Scientist: The target is thioredoxin from Flaviflexus, with this sequence: MSSTTATARPSPRPGRDARQRSMPSPTLMHCEVLFFTAPWCDPCHQAAPIFSEVTRELGIAASIVDADLTPDLADRFGVESLPTVVVLCEGEVRDSLAGTRPKAELRSFLRRSIGAVHPPDGPGVAD

The starting minibinder is: PEEARRIFGGGNLYVIRREMQRSSPEEIREILRYVSPGTIRQLLRIFEKYPRFARLYRIVRYLVQ

Folding the sequences together gives this model.
Amino acid sequence: MSSTTATARPSPRPGRDARQRSMPSPTLMHCEVLFFTAPWCDPCHQAAPIFSEVTRELGIAASIVDADLTPDLADRFGVESLPTVVVLCEGEVRDSLAGTRPKAELRSFLRRSIGAVHPPDGPGVAD
Amino acid sequence: PEEARRIFGGGNLYVIRREMQRSSPEEIREILRYVSPGTIRQLLRIFEKYPRFARLYRIVRYLVQ
Repeated sequence: MSSTTATARPSPRPGRDARQRSMPSPTLMHCEVLFFTAPWCDPCHQAAPIFSEVTRELGIAASIVDADLTPDLADRFGVESLPTVVVLCEGEVRDSLAGTRPKAELRSFLRRSIGAVHPPDGPGVAD
Repeated sequence: PEEARRIFGGGNLYVIRREMQRSSPEEIREILRYVSPGTIRQLLRIFEKYPRFARLYRIVRYLVQ
């Protein structure tokens, strides 16, 4: 009988608190999306509502960043034009998309970038 | 020179403004050698409008007189 008794996994005694789930931990990476913009960037103003709508649809943590006020951040993430969308996972750049894009292209980009970390459930992939 | 033309010659307002923002007036003079007159006019319109660019406005306006 190799079924696990209550003591096969020594988890509860010392930690009535730090309960990791007893099944394999999910590999859910924390991803967030940055939208680099500036007040003088007219294309950015047109793209911002599209960006907000798509990230809301996908349930993604999103921030709008003024690239002029954070030049070191923009440099670190390789931002070379405005607008640029940067996908961060675990604090590291996963992917980026420069320029204004149609809503469907932005949606597909974000699904691929985040889905590469957490592949989507489902029989077929619709990008 | 070829690198500078690649960086500054394409009219990329963000890159040009970014490099000017962290440059001395002498370095800005060199950057402007690779920037088209039309792009310079666009930059000046932006710099004049936004107080955060007051320094760049004064410098570039002086250099292109």

All structures and binding effects here are computed predictions, not measurements.

Is a binder with Tyr14 to Asp, Arg17 to Asp, Ile46 to Leu and Tyr50 to Glu poorer than the starting design?

Colleague: Yes, it is predicted to be poorer. All the original residues touch target Trp40, and binder Arg17 also forms a salt bridge with target Asp68. The variant has no reliable pose, but acidic side chains probably suit neither that ring nor that negative charge. The start remains our working design.

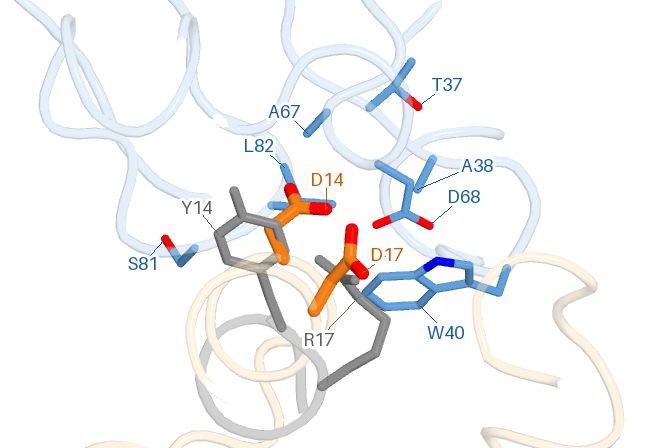
Tyr14 to Asp and Arg17 to Asp overlaid on the earlier pose, with old side chains gray, new ones orange, and target residues, including Trp40 and Asp68, blue. These views use one predicted model apiece and draw its polar contacts as dashes; the discussion ignores those that don't recur across predictions.

Scientist: Should I expect Val15 to Tyr, Tyr50 to Met, Arg52 to Val and Phe53 to Tyr to boost binding?

Colleague: No, expect a decline. Binder Arg52 pairs with target Asp66 and Asp68, which valine cannot do, and binder Tyr50 hydrogen-bonds to the backbone of target Pro39. Either loss could matter, though the new arrangement is uncertain.

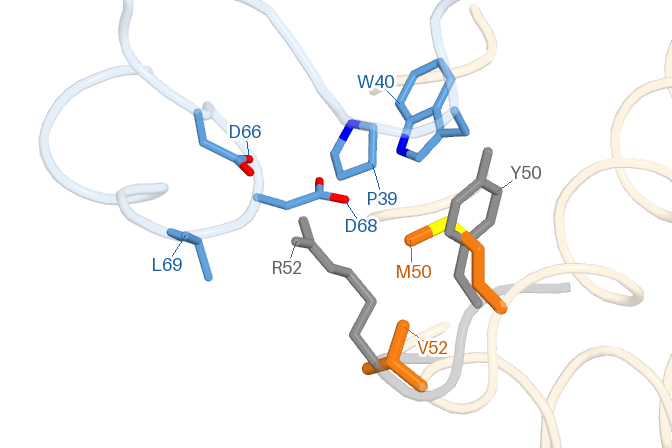
Tyr50 to Met and Arg52 to Val, with target Pro39, Trp40, Asp66 and Asp68.

Scientist: Up, down, or flat: binding after Arg18 to Tyr and Phe53 to Gln?

Colleague: Down, in the prediction. Binder Arg18 makes a salt bridge with target Asp75, while binder Phe53 rests against target Trp40. No clear pose emerges, so I can only infer that the charge, the ring, or both are missed.

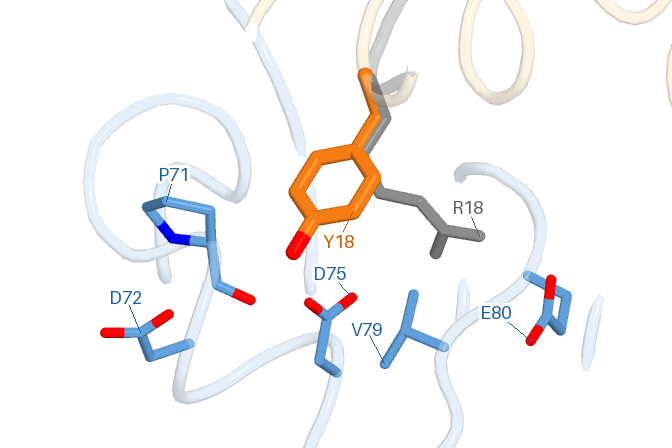
Arg18 to Tyr overlaid on the earlier pose, with target Asp75 and Val79.

Scientist: Can you tell me whether Arg52 to Val with Phe53 to Gln makes a weaker binder?

Colleague: Yes, weaker as modelled. The new contacts are unresolved, but this binder loop gives up both its charge facing the target's aspartates and a ring facing target Trp40.

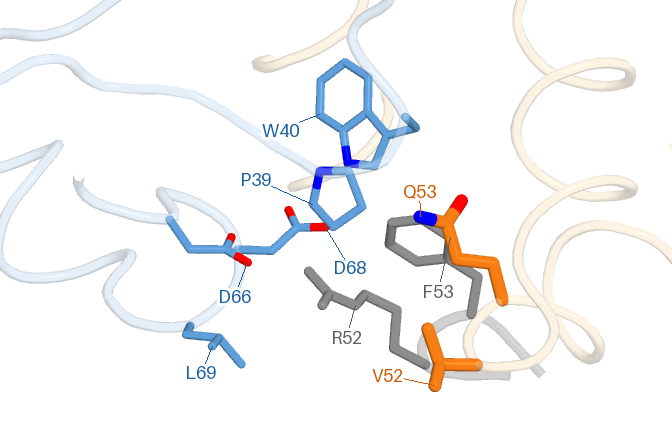
Arg52 to Val and Phe53 to Gln, with target Trp40, Asp66 and Asp68.

Scientist: Is the design with Asn12 to Arg and Phe53 to Val a poorer binder?

Colleague: Yes, it is computed to be poorer. Binder Asn12 hydrogen-bonds to the backbone of target Glu80. Arginine may be too long for that, and valine may cover target Trp40 less well, but there is no dependable structure to check.

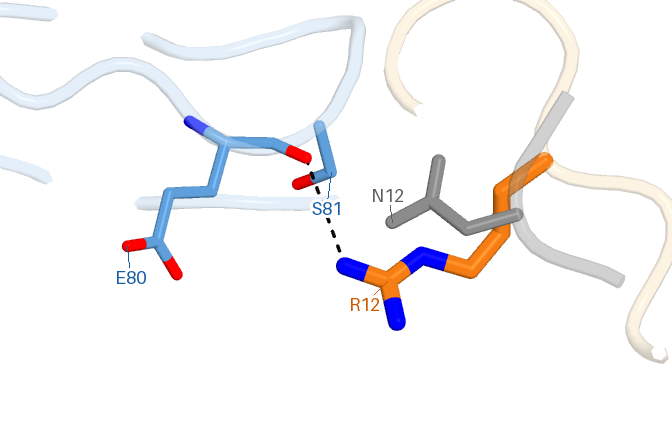
Asn12 to Arg, with target Glu80 and Ser81.

Scientist: Should I expect a boost from Arg18 to Phe, Tyr50 to Phe, Arg52 to Pro and Phe53 to Ile?

Colleague: No, a decline is predicted. The mutations remove the arginines' charges opposite target Asp66, Asp68 and Asp75, along with the tyrosine hydroxyl, and proline may distort the loop. Where this variant would sit is unclear.

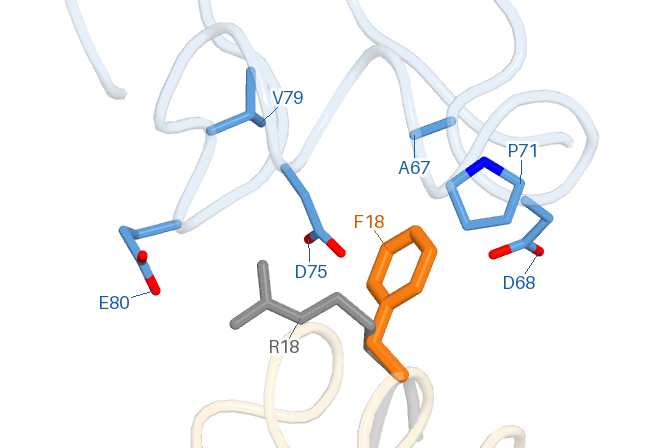
Arg18 to Phe overlaid on the earlier pose, with target Asp75 and Val79.

Scientist: Up, down, or flat after Tyr14 to Gln, Val15 to Ser, Arg18 to Leu and Phe53 to Leu?

Colleague: Predicted binding goes down. Binder Tyr14, on the second helix, lies against target Trp40, Ala67 and the stretch from Val79 to Leu82. Glutamine probably cannot fill that space, though with an uncertain pose and several mutations, I cannot single it out.

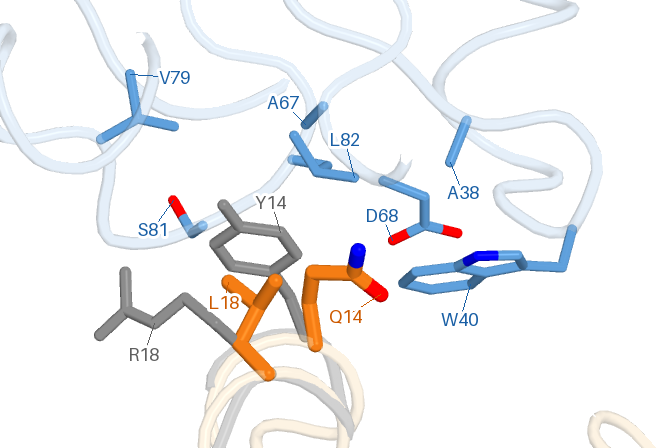
Tyr14 to Gln and Arg18 to Leu overlaid on the earlier pose, with target Trp40, Ala67, Val79 and Leu82.

Scientist: I wonder whether Asn12 to Lys with Phe53 to Trp weakens the binder.

Colleague: It does, by prediction. Tryptophan keeps an aromatic ring but may crowd target Trp40, and lysine may lose the hydrogen bond to target Glu80. Both are guesses, since the variant cannot be placed reliably.

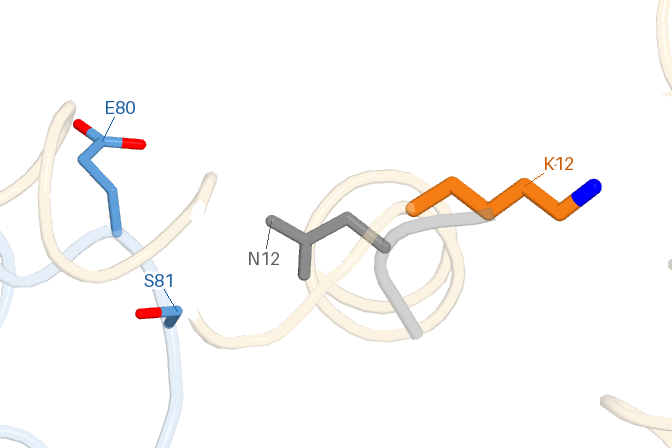
Asn12 to Lys overlaid on the earlier pose, with target Glu80 and Ser81.

Scientist: Do Asn12 to Ser, Arg17 to Lys, Ile46 to Gln and Tyr50 to His give a poorer binder?

Colleague: Yes, poorer as computed. Binder Ile46, on the fourth helix, and Tyr50 help surround target Trp40. Their more polar replacements plausibly shelter it less well, although the resulting contacts are unknown.

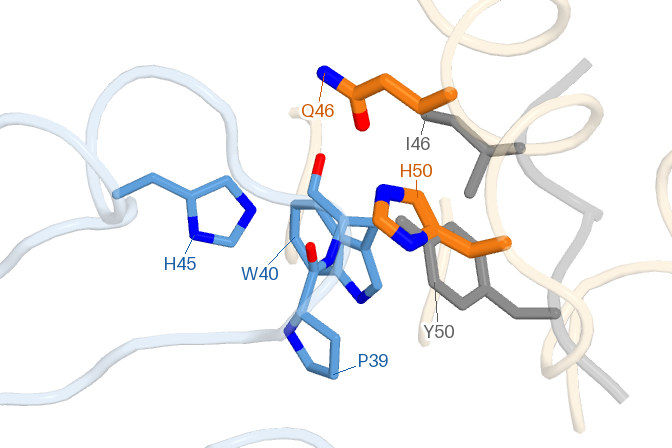
Tyr50 to His and Ile46 to Gln, with target Pro39, Trp40 and His45.

Scientist: Should Arg52 to Glu with Phe53 to Tyr boost binding?

Colleague: No, expect a decline. Glutamate reverses the charge facing target Asp66 and Asp68, likely turning attraction into repulsion. Without a trustworthy pose, the effect of the tyrosine's added hydroxyl stays open.

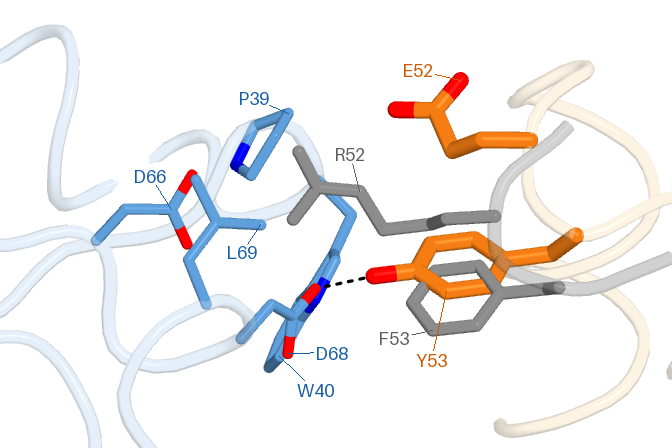
Arg52 to Glu and Phe53 to Tyr, with target Trp40, Asp66 and Asp68.

Scientist: Is binding up, down, or flat after Arg22 to His and Phe53 to Arg?

Colleague: Down, as modelled. Histidine, mostly uncharged, is unlikely to keep binder Arg22's salt bridge with target Asp75, and the new arginine replaces a nonpolar neighbour of target Trp40. No convincing complex results, and the working design is still the starting sequence.

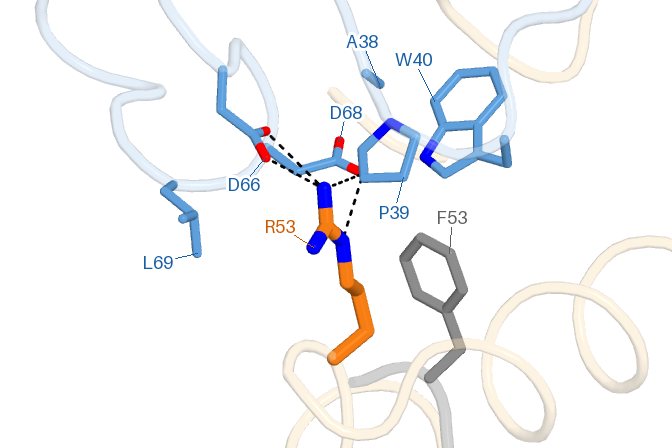
Phe53 to Arg, with target Pro39, Trp40 and Asp68.

Scientist: Can you tell me if Gly10 to Ser with Arg17 to Ile makes the binder weaker?

Colleague: Not weaker; it is predicted to be far stronger. Binder Ile17 gives up the salt bridge with target Asp68 but stays against target Trp40, which binder Leu13 now touches too. A snugger hydrophobic surround for that ring may outweigh the lost charge pair. Binder Ser10 makes no lasting target contact but could shape its loop, so neither mutation gets sole credit. Both enter the working design.

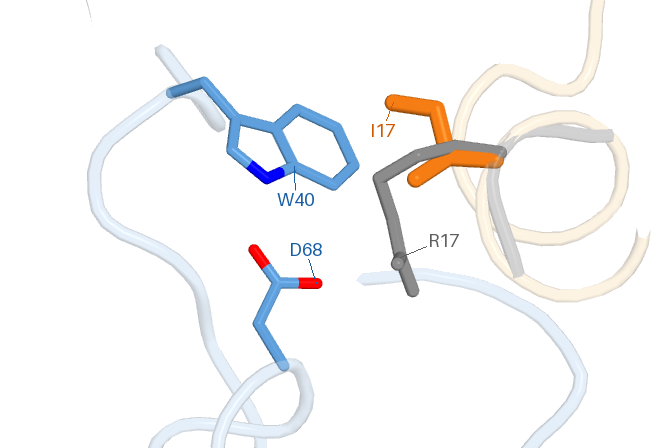
Arg17 to Ile, with target Trp40 and Asp68.

Scientist: Is Leu13 to Ile with Ile46 to Val poorer than this new working design?

Colleague: Yes, far poorer in the prediction. Both positions still touch target Trp40, yet binder Arg52 loses its contact with target Pro39 and its salt bridge with target Asp66. Small shape changes around the tryptophan may shift the nearby binder loop.

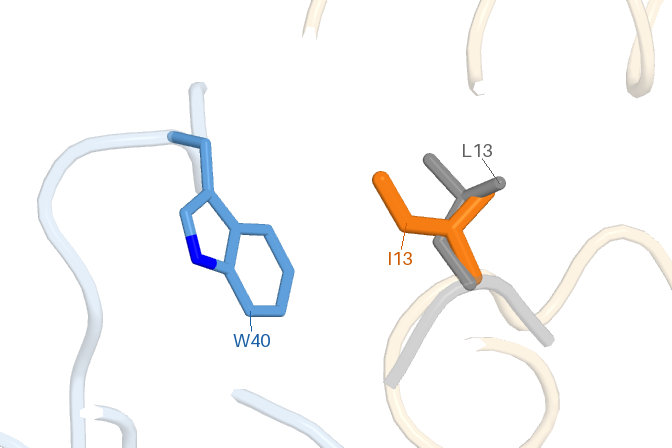
Leu13 to Ile, with target Trp40.

Scientist: Should I expect Arg22 to Tyr and Arg52 to Gln to boost binding?

Colleague: No, expect a steep decline. Their salt bridges with target Asp75, Asp66 and Asp68 disappear, which is the likely cause. The tyrosine only grazes target Pro71, and the glutamine hardly reaches target Asp68. Binder Arg18 also loses its hydrogen bond to the backbone of target Val79.

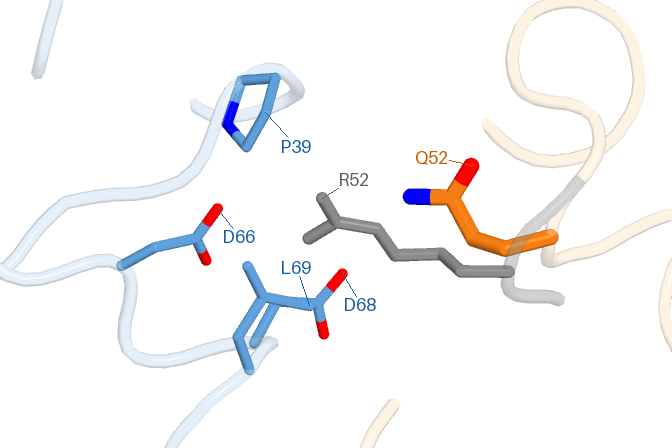
Arg52 to Gln, with target Pro39, Asp66, Asp68 and Leu69.

Scientist: Up, down, or flat: Ala4 to Leu, Phe8 to Tyr, Glu19 to Asp and Gln21 to Met?

Colleague: Up, by prediction. These positions, on the binder's first and second helices, have no persistent target contact before or after, and binder Arg18 loses its hydrogen bond to target Val79. The contacts therefore do not explain the gain. All these mutations join the working design.

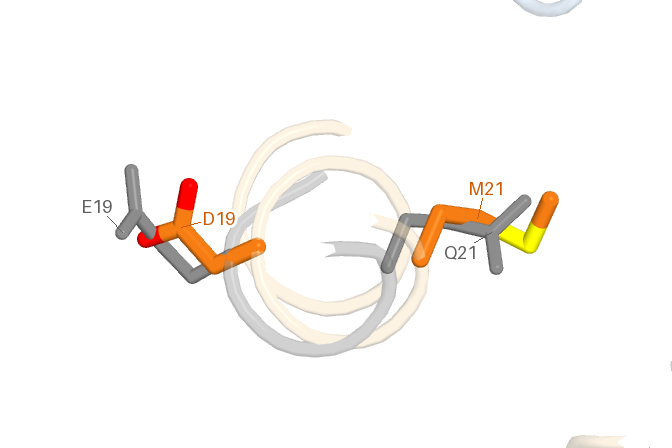
Gln21 to Met and Glu19 to Asp, with no target residue near enough to draw.

Scientist: I wonder if Asn12 to Asp with Arg52 to Lys makes a weaker binder.

Colleague: Yes, much weaker as computed. Lysine keeps the salt bridge with target Asp68 but loses target Asp66, Pro39 and Leu69, suggesting that charge alone cannot replace arginine's broad, forked tip. Binder Asp12 touches target Ser81 instead of bonding to target Glu80, which may also hurt. Binder Tyr14 gains contact with target Trp40 without rescuing the design.

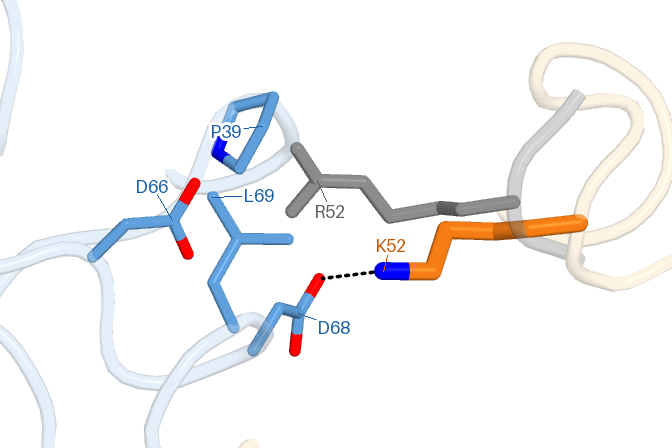
Arg52 to Lys, with target Pro39, Asp66, Asp68 and Leu69.

Scientist: Is Leu13 to Met with Phe53 to Arg poorer than the working design?

Colleague: Yes, it is predicted to be far poorer. Methionine still meets target Trp40, but binder Arg53 drops that contact and pairs with target Asp68. Binder Arg52 loses its bridge to target Asp66 and its packing against target Pro39 and Asp68, so the adjacent arginines may compete. Added contacts from binder Tyr14 to target Trp40 and binder Val15 to target Glu80 do not compensate.

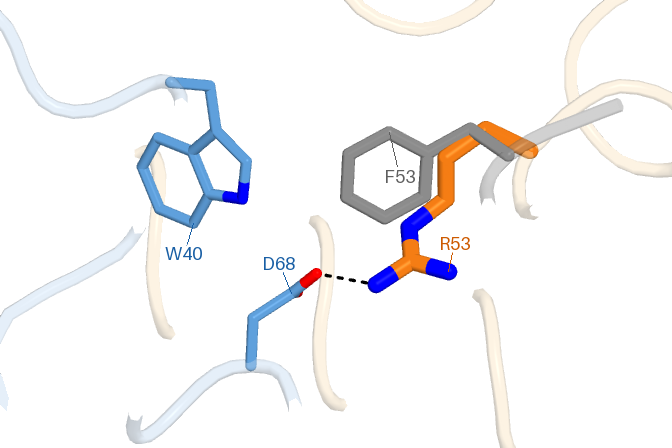
Phe53 to Arg, with target Trp40 and Asp68.

Scientist: Is a boost likely from Asn12 to Leu, Tyr14 to Asn, Arg52 to Met and Phe53 to Met?

Colleague: No, expect a large decline. The original residues supply a hydrogen bond to the target backbone, aromatic packing and salt bridges. Replacing them together probably removes too much support, and no credible binding position emerges.

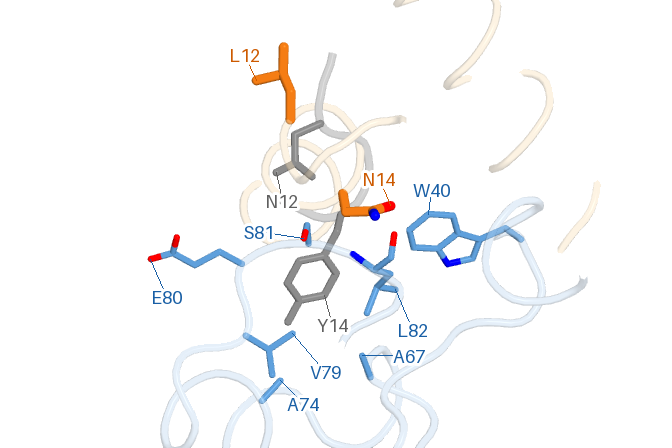
Tyr14 to Asn and Asn12 to Leu overlaid on the earlier pose, with target Ala67, Val79, Glu80, Ser81 and Leu82.

Scientist: Up, down, or flat after Ile17 to Phe and Tyr50 to His?

Colleague: Sharply down, as modelled. Phenylalanine may be too bulky where isoleucine meets target Trp40, and histidine may fall short of the backbone of target Pro39. The pose is too uncertain to tell.

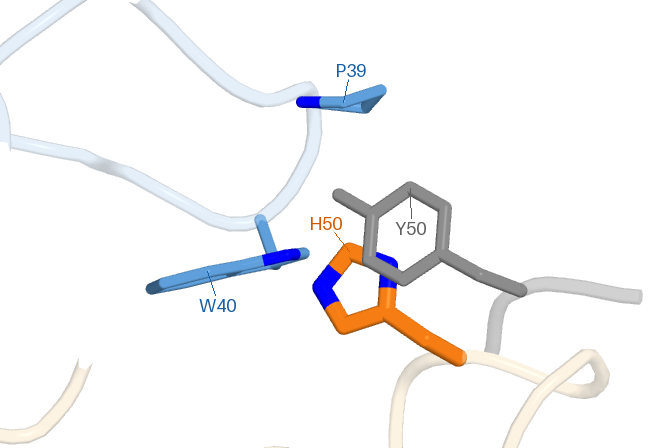
Tyr50 to His, with target Pro39 and Trp40.

Scientist: Which design comes out best overall?

Colleague: The working design carrying Ala4 to Leu, Phe8 to Tyr, Gly10 to Ser, Arg17 to Ile, Glu19 to Asp and Gln21 to Met. It is predicted to bind far better than the start, with a confidently modelled interface.

Its sequence is: PEELRRIYGSGNLYVIIRDMMRSSPEEIREILRYVSPGTIRQLLRIFEKYPRFARLYRIVRYLVQ

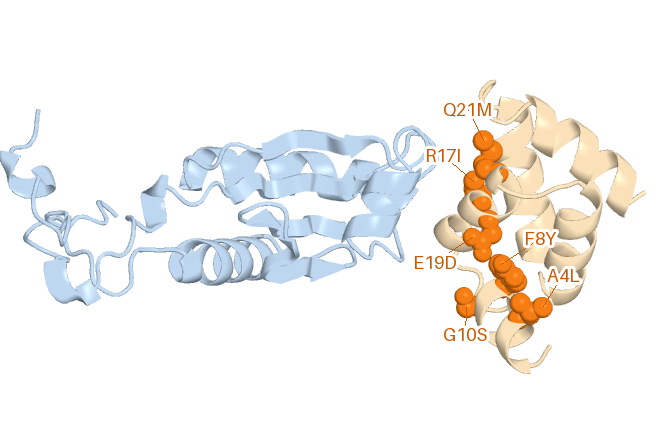
The whole final complex, with the target pale blue, the binder pale orange, and side chains that differ from the start as orange spheres.

Scientist: What does this target want from a binder?

Colleague: The predictions favor a hydrophobic cradle for target Trp40, built from binder Leu13, Ile17 and Ile46 and the rings of Tyr50 and Phe53. They also favor an aromatic binder Tyr14 against target Ala67 and Val79 through Leu82. Binder Asn12 and Tyr50 supply hydrogen bonds to the target backbone at Glu80 and Pro39, respectively. The acidic patches appear to suit arginine, with binder Arg52 engaging target Asp66 and Asp68, and binder Arg22 engaging target Asp75.

The predictions argue against making the cradle more polar, reshaping its final side chains, or replacing binder Arg52, even with lysine. Not every salt bridge needs keeping, as binder position 17 suggests. Because the mutations always come in groups, each preference at a single position remains an inference.